Student: What is the starting design, and how does it sit on its target?

Tutor: It is a nanobody against the flagellar secretion chaperone FliS from Parasphingorhabdus. Structures and outcomes alike are computed, with no lab measurement behind them.

Student: Here are the sequences, each numbered sequentially rather than by an antibody scheme.

Target: MPALSYTNKASLYQNVGRESHVAGASPHQLIDILFDELMLKLDQVIRFYNAGELGRALESRAKALSILSGLQVSLDHDNGGELAAALMEIYSEAARRINQSPSEKLPEQIESAQVIIGEIASAWKAIG

Starting design: QVQLQESGGGLVQPGGSLRLSCAASGLTSSISIIGWFRQAPGKEREFVAMIDRSGGSTDYADSVKGRFTISRDNGKNTVYLQMDSLKPEDTAVYYCAARLFLSSRYSNPDLYISWGQGTQVTVSS

Folding the sequences together gives this model.
């Protein structure tokens, strides 16, 4: 956490908040909202899968991957340095875990992604 | 991207010793923790030991405390696991793994995003 704690959080994600139409949200709050939405969609994948609603589970997965892609695209590699590169690797691994072929192991695959996303989300909230 | 390569596995008698090495390459400056895990046939991968970037913080599974020592080379991206007083129950494939953020949850393999291919350790008479 030291590297994340000392990084200017505005420099880690480019153009967030500056071009947003979400009224009243700071750049930090916007990224925090994205993490919350991502975790919610991942919870929905698990809940729909366990309820036997595979179609809805896959729809929620697609939404989760879209949010994750937005986090990846928003990274500012020019000003974020090695931390932005590390986050890109983490987001790529999370995406790989989420996007595996549907199987009886889908809940475990999603939970594994939630572990690494949750760690980042907690660290982000702590520096806010 | 972080790449990890284990070495040093082999066949050893009970009571013997082995030293495993984990060489890291690529985006190594972002590594906060290197951990060792092991997996015996039919079992889940289990935590063995961890060392942080500075080498000042280490931890071990209870089953290996006092017998295994994790260390790192200053100025190199190599971590070592010295395994002494080996027992047949230490037989497993040993993996090193890297994670990029510090956390007290270093025994959870899901927090590690880069893994080596593994090296076999067999403890048998």
């Amino acid at each position: 956490m030291p590297a994340l704690s000392y990084t200017n959080k505005a420099s880690l994600y480019q153009n967030v908040g500056r071009e947003s139409h979400v009224a009243g949200a700071s750049p930090h709050q916007l990224i925090d909202i994205l993490f919350d939405e991502l975790m919610l969609k991942l919870d929905q994948v698990i809940r729909f899968y366990n309820a036997g609603e595979l179609g809805r589970a896959l729809e929620s997965r697609a939404k989760a991957l879209s949010i994750l892609s937005g986090l990846q695209v928003s990274l500012d590699h020019d000003n974020g340095g090695e931390l932005a590169a590390a986050l890109m690797e983490i987001y790529s691994e999370a995406a790989r875990r989420i996007n595996q072929s549907p199987s009886e192991k889908l809940p475990e695959q999603i939970e594994s992604a939630q572990v690494i996303i949750g760690e980042i989300a907690s660290a982000w909230k702590a520096i806010g | 991207q972080v790449q990890l390569q284990e070495s040093g596995g082999g066949l050893v008698q009970p009571g013997g010793s082995l030293r495993l090495s984990c060489a890291a390459s690529g985006l190594t400056s972002s590594i906060s923790i290197i951990g060792w895990f092991r997996q015996a046939p039919g079992k889940e991968r289990e935590f063995v030991a961890m060392i942080d970037r500075s080498g000042g913080s280490t931890d071990y599974a209870d089953s290996v405390k006092g017998r295994f020592t994790i260390s790192r080379d200053n100025g190199k991206n190599t971590v070592y696991l010295q395994m002494d007083s080996l027992k047949p129950e230490d037989t497993a494939v040993y993996y090193c793994a890297a994670r990029l953020f510090l956390s007290s949850r270093y025994s959870n393999p899901d927090l590690y995003i880069s893994w080596g291919q593994g090296t076999q350790v067999t403890v048998s008479s």

Tutor: The binder lies against a helical surface, mainly using CDR3. Its L100, F101, L111 and I113 cover nonpolar target residues, including L87, I90, V115 and I116. Its R99 forms a salt bridge with target E119, and D110 and Y112 make backbone hydrogen bonds to target R97. CDR1 reaches target E82 and E89.

Student: Is D110N/L111D predicted to be a stronger or weaker binder than the starting design?

Tutor: Much weaker. In the starting CDR3, D110 hydrogen-bonds to target R97 and S112, while L111 rests on target V115, I116 and E119. Aspartate at 111 would put a negative charge beside nonpolar groups and a glutamate, a plausible penalty. The variant has no reliable pose to confirm this, and the start remains the best design so far.

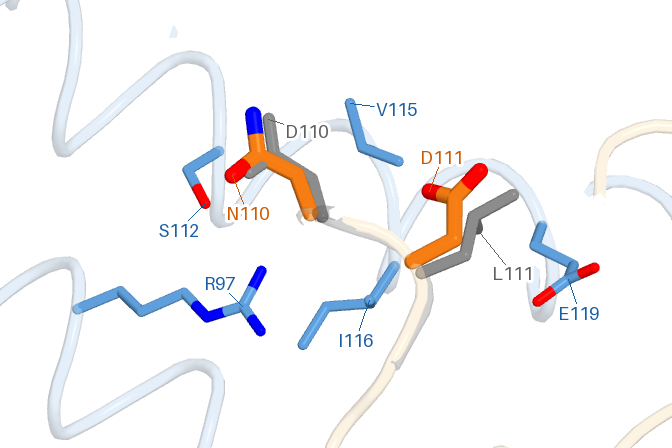
D110N/L111D is laid onto the earlier pose near target R97, S112, V115, I116 and E119, with old side chains gray, new ones orange and target residues blue. These views use one predicted model apiece and draw its polar contacts as dashes; the text follows the consensus of the predictions, so the two can differ.

Student: Is S29R/D110S predicted to be worse at binding?

Tutor: No, it is comparable, and is not kept. In CDR1, arginine at 29 trades a hydrogen bond to target E82 for packing against it. Serine at 110 loses the hydrogen bond to target S112 but retains the backbone bond to R97 and the packing on S112 and V115. That suggests the aspartate's charge is dispensable.

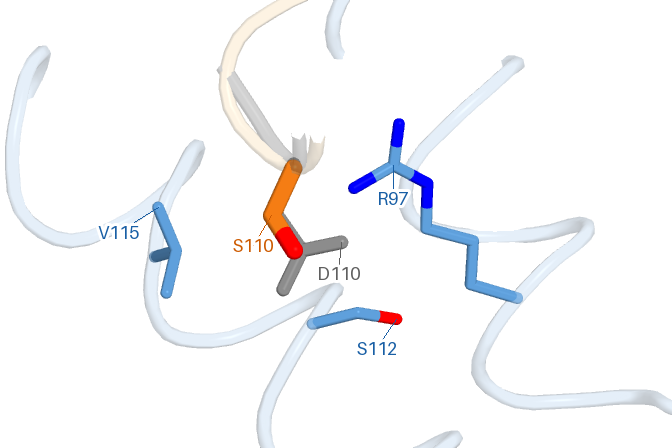
D110S is shown with target R97, S112 and V115.

Student: Might L100W/D110G be expected to bind more poorly?

Tutor: Yes, far more poorly, with no trustworthy pose. Binder L100 normally fits against target A86 and I90, where tryptophan may be too bulky. Glycine at 110 could also loosen the loop where it meets target R97. Either could be responsible.

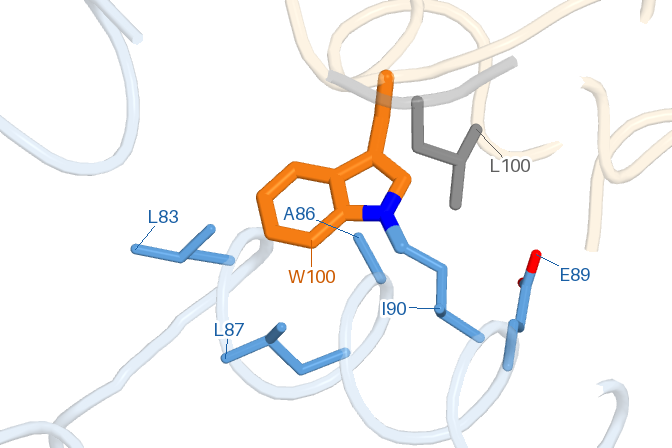
L100W is shown with target L83, A86, L87, E89 and I90.

Student: Is predicted binding lower or higher after S29T/L100T?

Tutor: Far lower. Threonine preserves the hydroxyl that binder S29 offers target E82, but at 100 it is shorter and more polar than leucine, and may cover target A86 and I90 poorly. Without a dependable pose, that remains an inference.

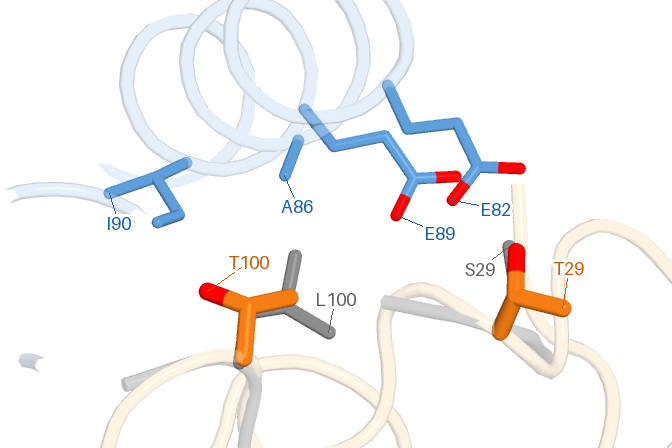
S29T/L100T is laid onto the earlier pose beside target E82, A86, E89 and I90.

Student: Does D110W/L111I come out stronger or weaker in the prediction?

Tutor: Much weaker, and its placement is uncertain. Tryptophan puts a large ring where a small polar side chain meets target S112. Isoleucine stays nonpolar beside target V115 and I116, but branches closer to the backbone than leucine. Both could crowd this part of CDR3.

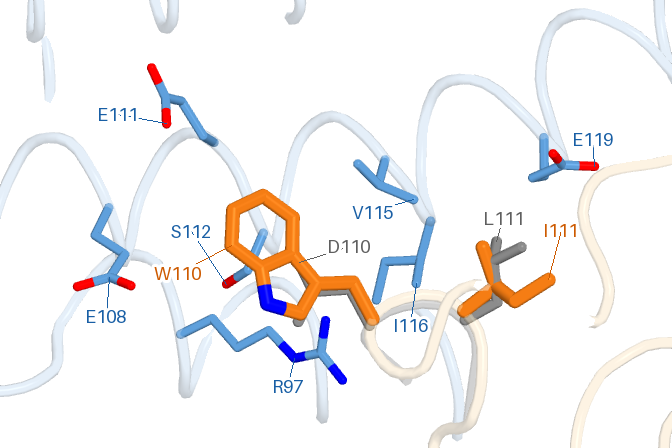
D110W/L111I is shown with target residues including R97, S112, V115, I116 and E119.

Student: Is L102F/L111D modelled as a worse binder?

Tutor: Yes, far worse, with no settled pose. Binder L102, in CDR3, only grazes target M1 and P2, so it has little contact to lose. This is another poor result with aspartate at 111, strengthening the suspicion that its charge is unwelcome near target E119, though it again has a companion change.

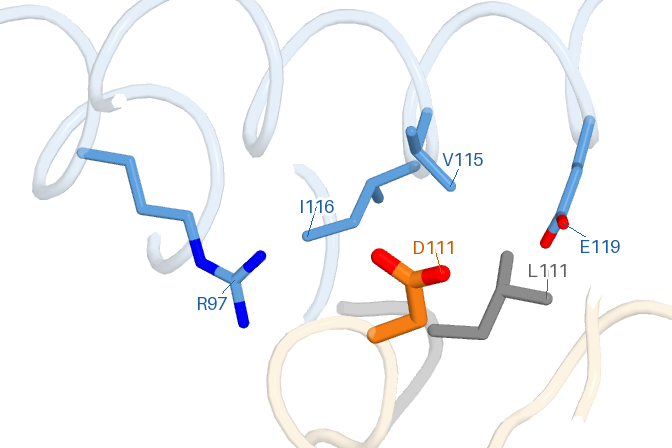
L111D is shown with target R97, V115, I116 and E119.

Student: Would you expect poorer binding from F101Y/L111I?

Tutor: Yes, much poorer. Binder F101 sits among target L83, L87, I90 and I120, where tyrosine's hydroxyl might be buried without a partner. But L111I also appears in an earlier poor variant, and no credible pose emerges to separate them.

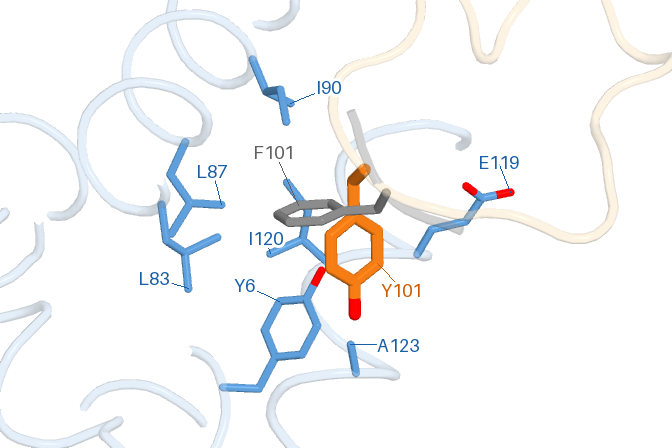
F101Y is shown with target residues including L83, L87, I90 and I120.

Student: Is computed binding lower or higher after L27I/I113L?

Tutor: Far lower, and the binder cannot be placed reliably. In the starting design, CDR1's L27 leans on target E89, and CDR3's I113 on E89, I90 and E93. Both swaps preserve size and greasiness, so branching may matter, but the contacts don't explain so large a drop.

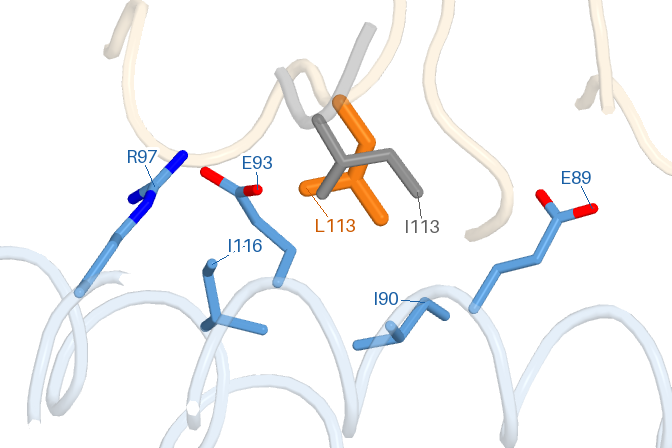
I113L is shown with target E89, I90, E93, R97 and I116.

Student: Is L102V/R105G a stronger or weaker binder by prediction?

Tutor: Neither; it is about on par, so the starting design stays. Valine at 102 brushes target M1 and E119, and glycine at 105 gives up arginine's faint touch on target V115. Binder S103 also loses its hydrogen bond to target E119. These contacts appear to contribute little here.

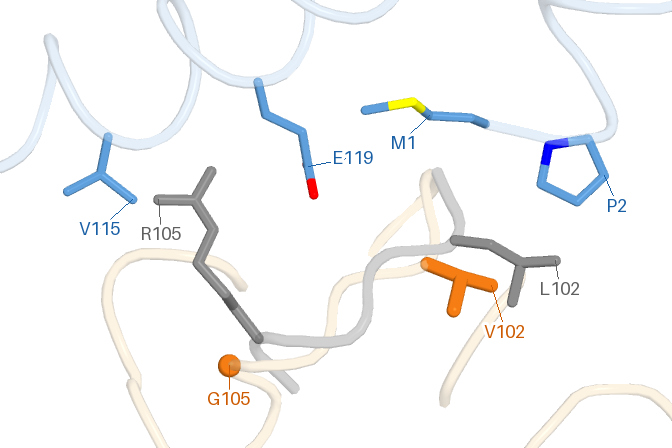
L102V/R105G is shown with target M1, P2, V115 and E119.

Student: Is D110S/L111G predicted to bind worse?

Tutor: No, better, and it becomes the best design so far. Serine at 110 keeps the backbone bond to target R97 but not the bond to S112. Glycine at 111 only skims target V115 and I116, and binder S103 lets go of target E119. Lost contacts don't explain a gain; perhaps removing leucine lets the loop settle more comfortably. The earlier neutral result with D110S points toward L111G, without isolating it.

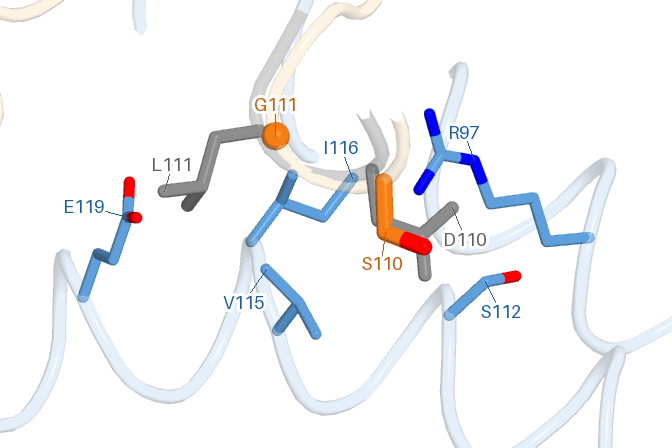
D110S/L111G is shown with target R97, S112, V115, I116 and E119.

Student: Might N108L/Y112Q be expected to bind more poorly than that design?

Tutor: Yes, far more poorly, with no convincing pose. In CDR3, N108 hardly reaches target V115, and Y112 makes a backbone bond to target R97. Glutamine has the same backbone, so the contacts leave this unexplained. The ring might help shape the loop.

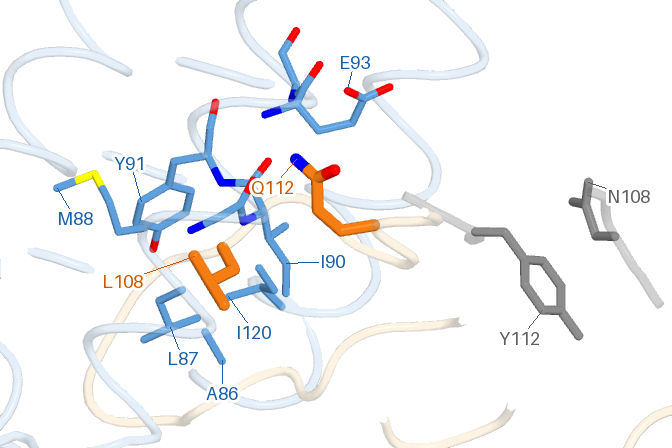
N108L/Y112Q is laid onto the earlier pose near target residues including E89, I90, E93 and A94.

Student: Is predicted binding lower or higher after L100P/F101L?

Tutor: Lower. Proline at 100 still meets target I90 but loses A86, and it restricts the backbone. Leucine at 101 keeps target I120 and picks up L4 and E119, while leaving L83, L87 and I90. Reduced coverage of that nonpolar patch may be the cost.

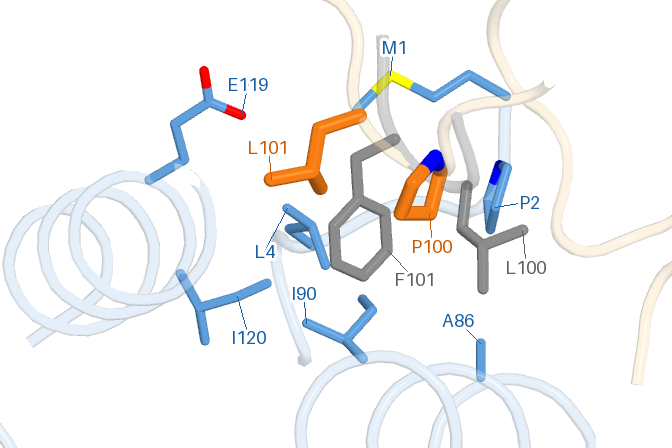
L100P/F101L is shown with target residues including L4, A86, I90, E119 and I120.

Student: Is F101L/S110D predicted to be stronger or weaker than the best design so far?

Tutor: Stronger, and both changes are carried forward. Leucine at 101 lies against target I90, E119 and I120, giving up L83 and L87. The restored aspartate at 110 makes the same contacts as serine, with target R97, S112 and V115. Neither clearly explains the gain, but 101 evidently needs no ring, which casts suspicion on the proline in the previous trial.

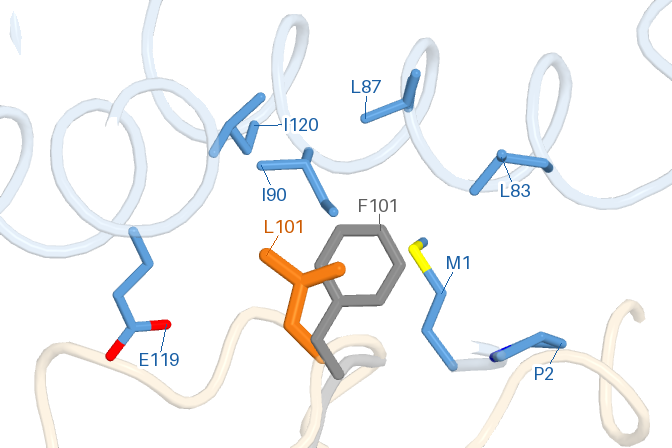
F101L is shown with target residues including L83, L87, I90, E119 and I120.

Student: Is L100M/Y112E worse at binding in the prediction?

Tutor: Yes, far worse, and no reliable pose is found. Methionine is nonpolar but more flexible than the leucine against target A86 and I90. Glutamate at binder position 112 removes the ring and adds negative charge near an acidic stretch of the target. Both positions have featured in earlier losses, so blame is uncertain.

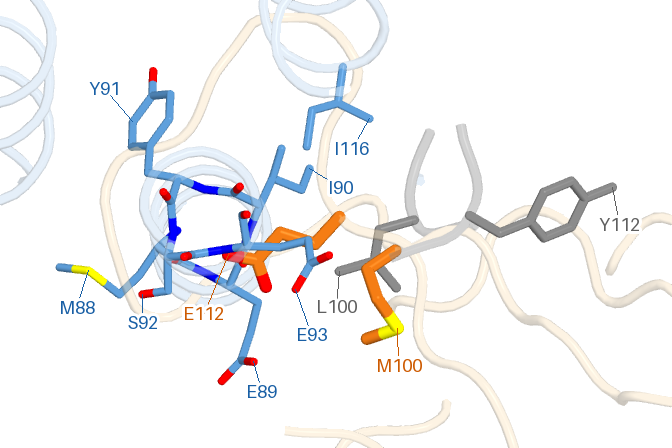
L100M/Y112E is laid onto the earlier pose near target residues including E89, I90, E93 and I116.

Student: Should S29R/I31L be expected to bind more poorly?

Tutor: Yes, poorer binding is expected. Arginine at 29 makes a salt bridge and a backbone bond with target E82, while CDR1 position 31 has no lasting contact before or after. The pose shifts: binder L102 gains target E119, but L27, L100 and L101 lose target A85, A86 and I120, respectively. The salt bridge apparently doesn't repay the lost packing.

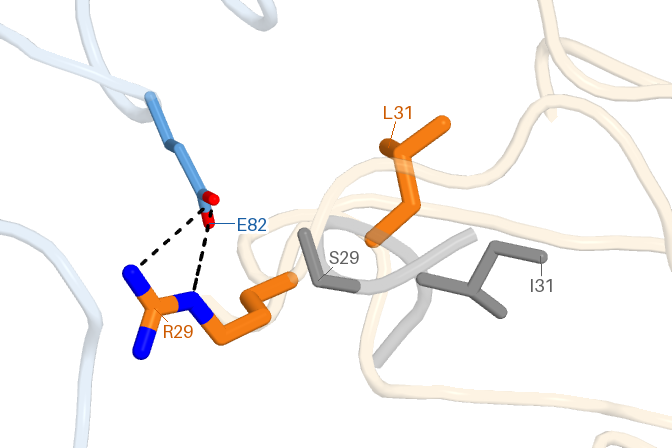
S29R/I31L is shown with target E82.

Student: Is modelled binding lower or higher after L101R/Y112W?

Tutor: Neither; it is essentially the same, and the variant is not kept. Arginine at 101 abandons target I90, E119 and I120, while tryptophan at 112 preserves the backbone bond to target R97. The binder shifts, so its L27 and L100 lose target A85 and A86, but its S29 gains a backbone bond to target E82 and its I31 meets A86. Those CDR1 contacts may compensate.

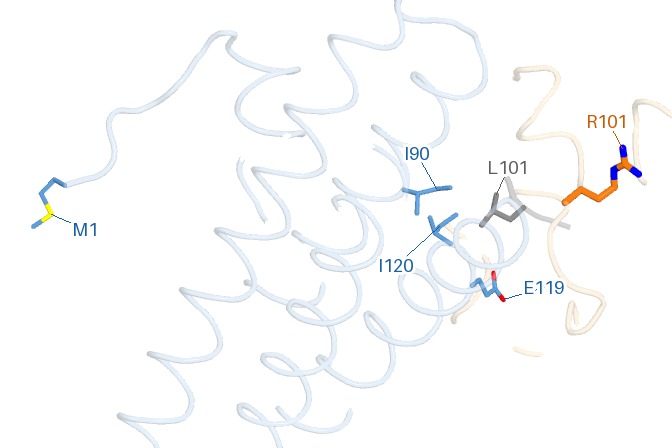
L101R is shown with target M1, I90, E119 and I120.

Student: Is S30T/G111A predicted to be a stronger or weaker binder?

Tutor: Stronger, and it is kept. In CDR1, serine at 30 only grazes target E82 and A86, whereas threonine, with its extra methyl group, packs against both. Alanine at 111 lightly touches target V115, I116 and E119. Binder L101 also trades target I120 for L83, A86 and L87. A snugger fit around target A86 may explain the gain, though either change could drive it.

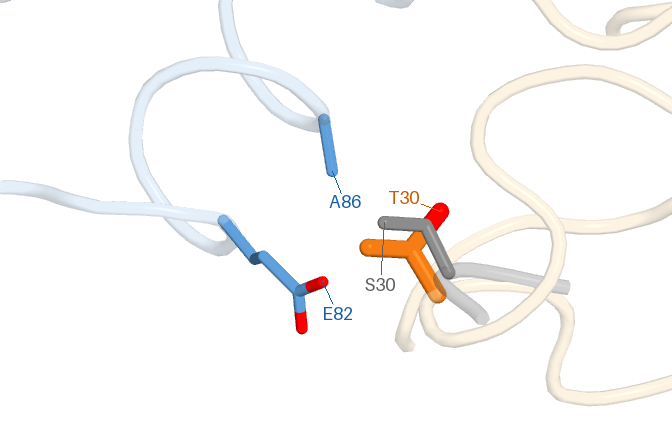
S30T is shown with target E82 and A86.

Student: Which design is best overall?

Tutor: That one, which differs from the start by S30T/F101L/L111A. It is predicted to bind far better than the start, with moderate confidence in its interface.

Final design: QVQLQESGGGLVQPGGSLRLSCAASGLTSTISIIGWFRQAPGKEREFVAMIDRSGGSTDYADSVKGRFTISRDNGKNTVYLQMDSLKPEDTAVYYCAARLLLSSRYSNPDAYISWGQGTQVTVSS

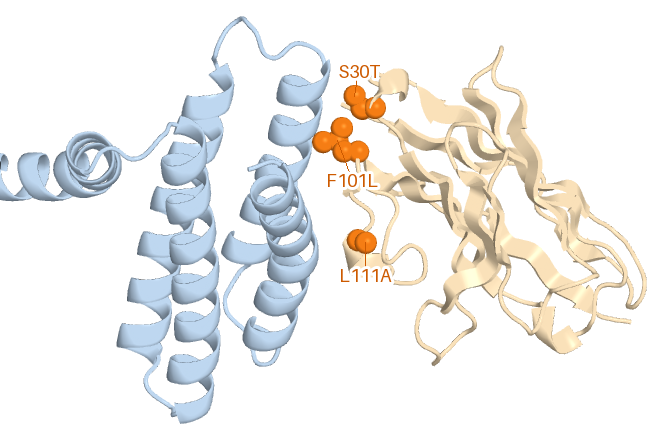
The final complex is shown with the target pale blue, the binder pale orange and the side chains that differ from the start as orange spheres.

Student: What does this target want from a binder?

Tutor: The predictions favor nonpolar side chains over target L83, A86, L87, I90 and I116, supplied by binder L100, L101 and I113. Every variant replacing L100 or I113 fares worse, while 101 is more forgiving. Around this core, they favor R99 paired with target E119, and S29 and T30 against target E82 and A86. Near target R97, they favor backbone bonds from aspartate or serine at binder position 110 and an aromatic residue at 112, with glycine or alanine between them.

They disfavor aspartate or isoleucine at 111, glycine or tryptophan at 110, glutamine or glutamate at 112, and a salt bridge gained at the expense of packing. Because the changes come in pairs, each single-position preference remains an inference.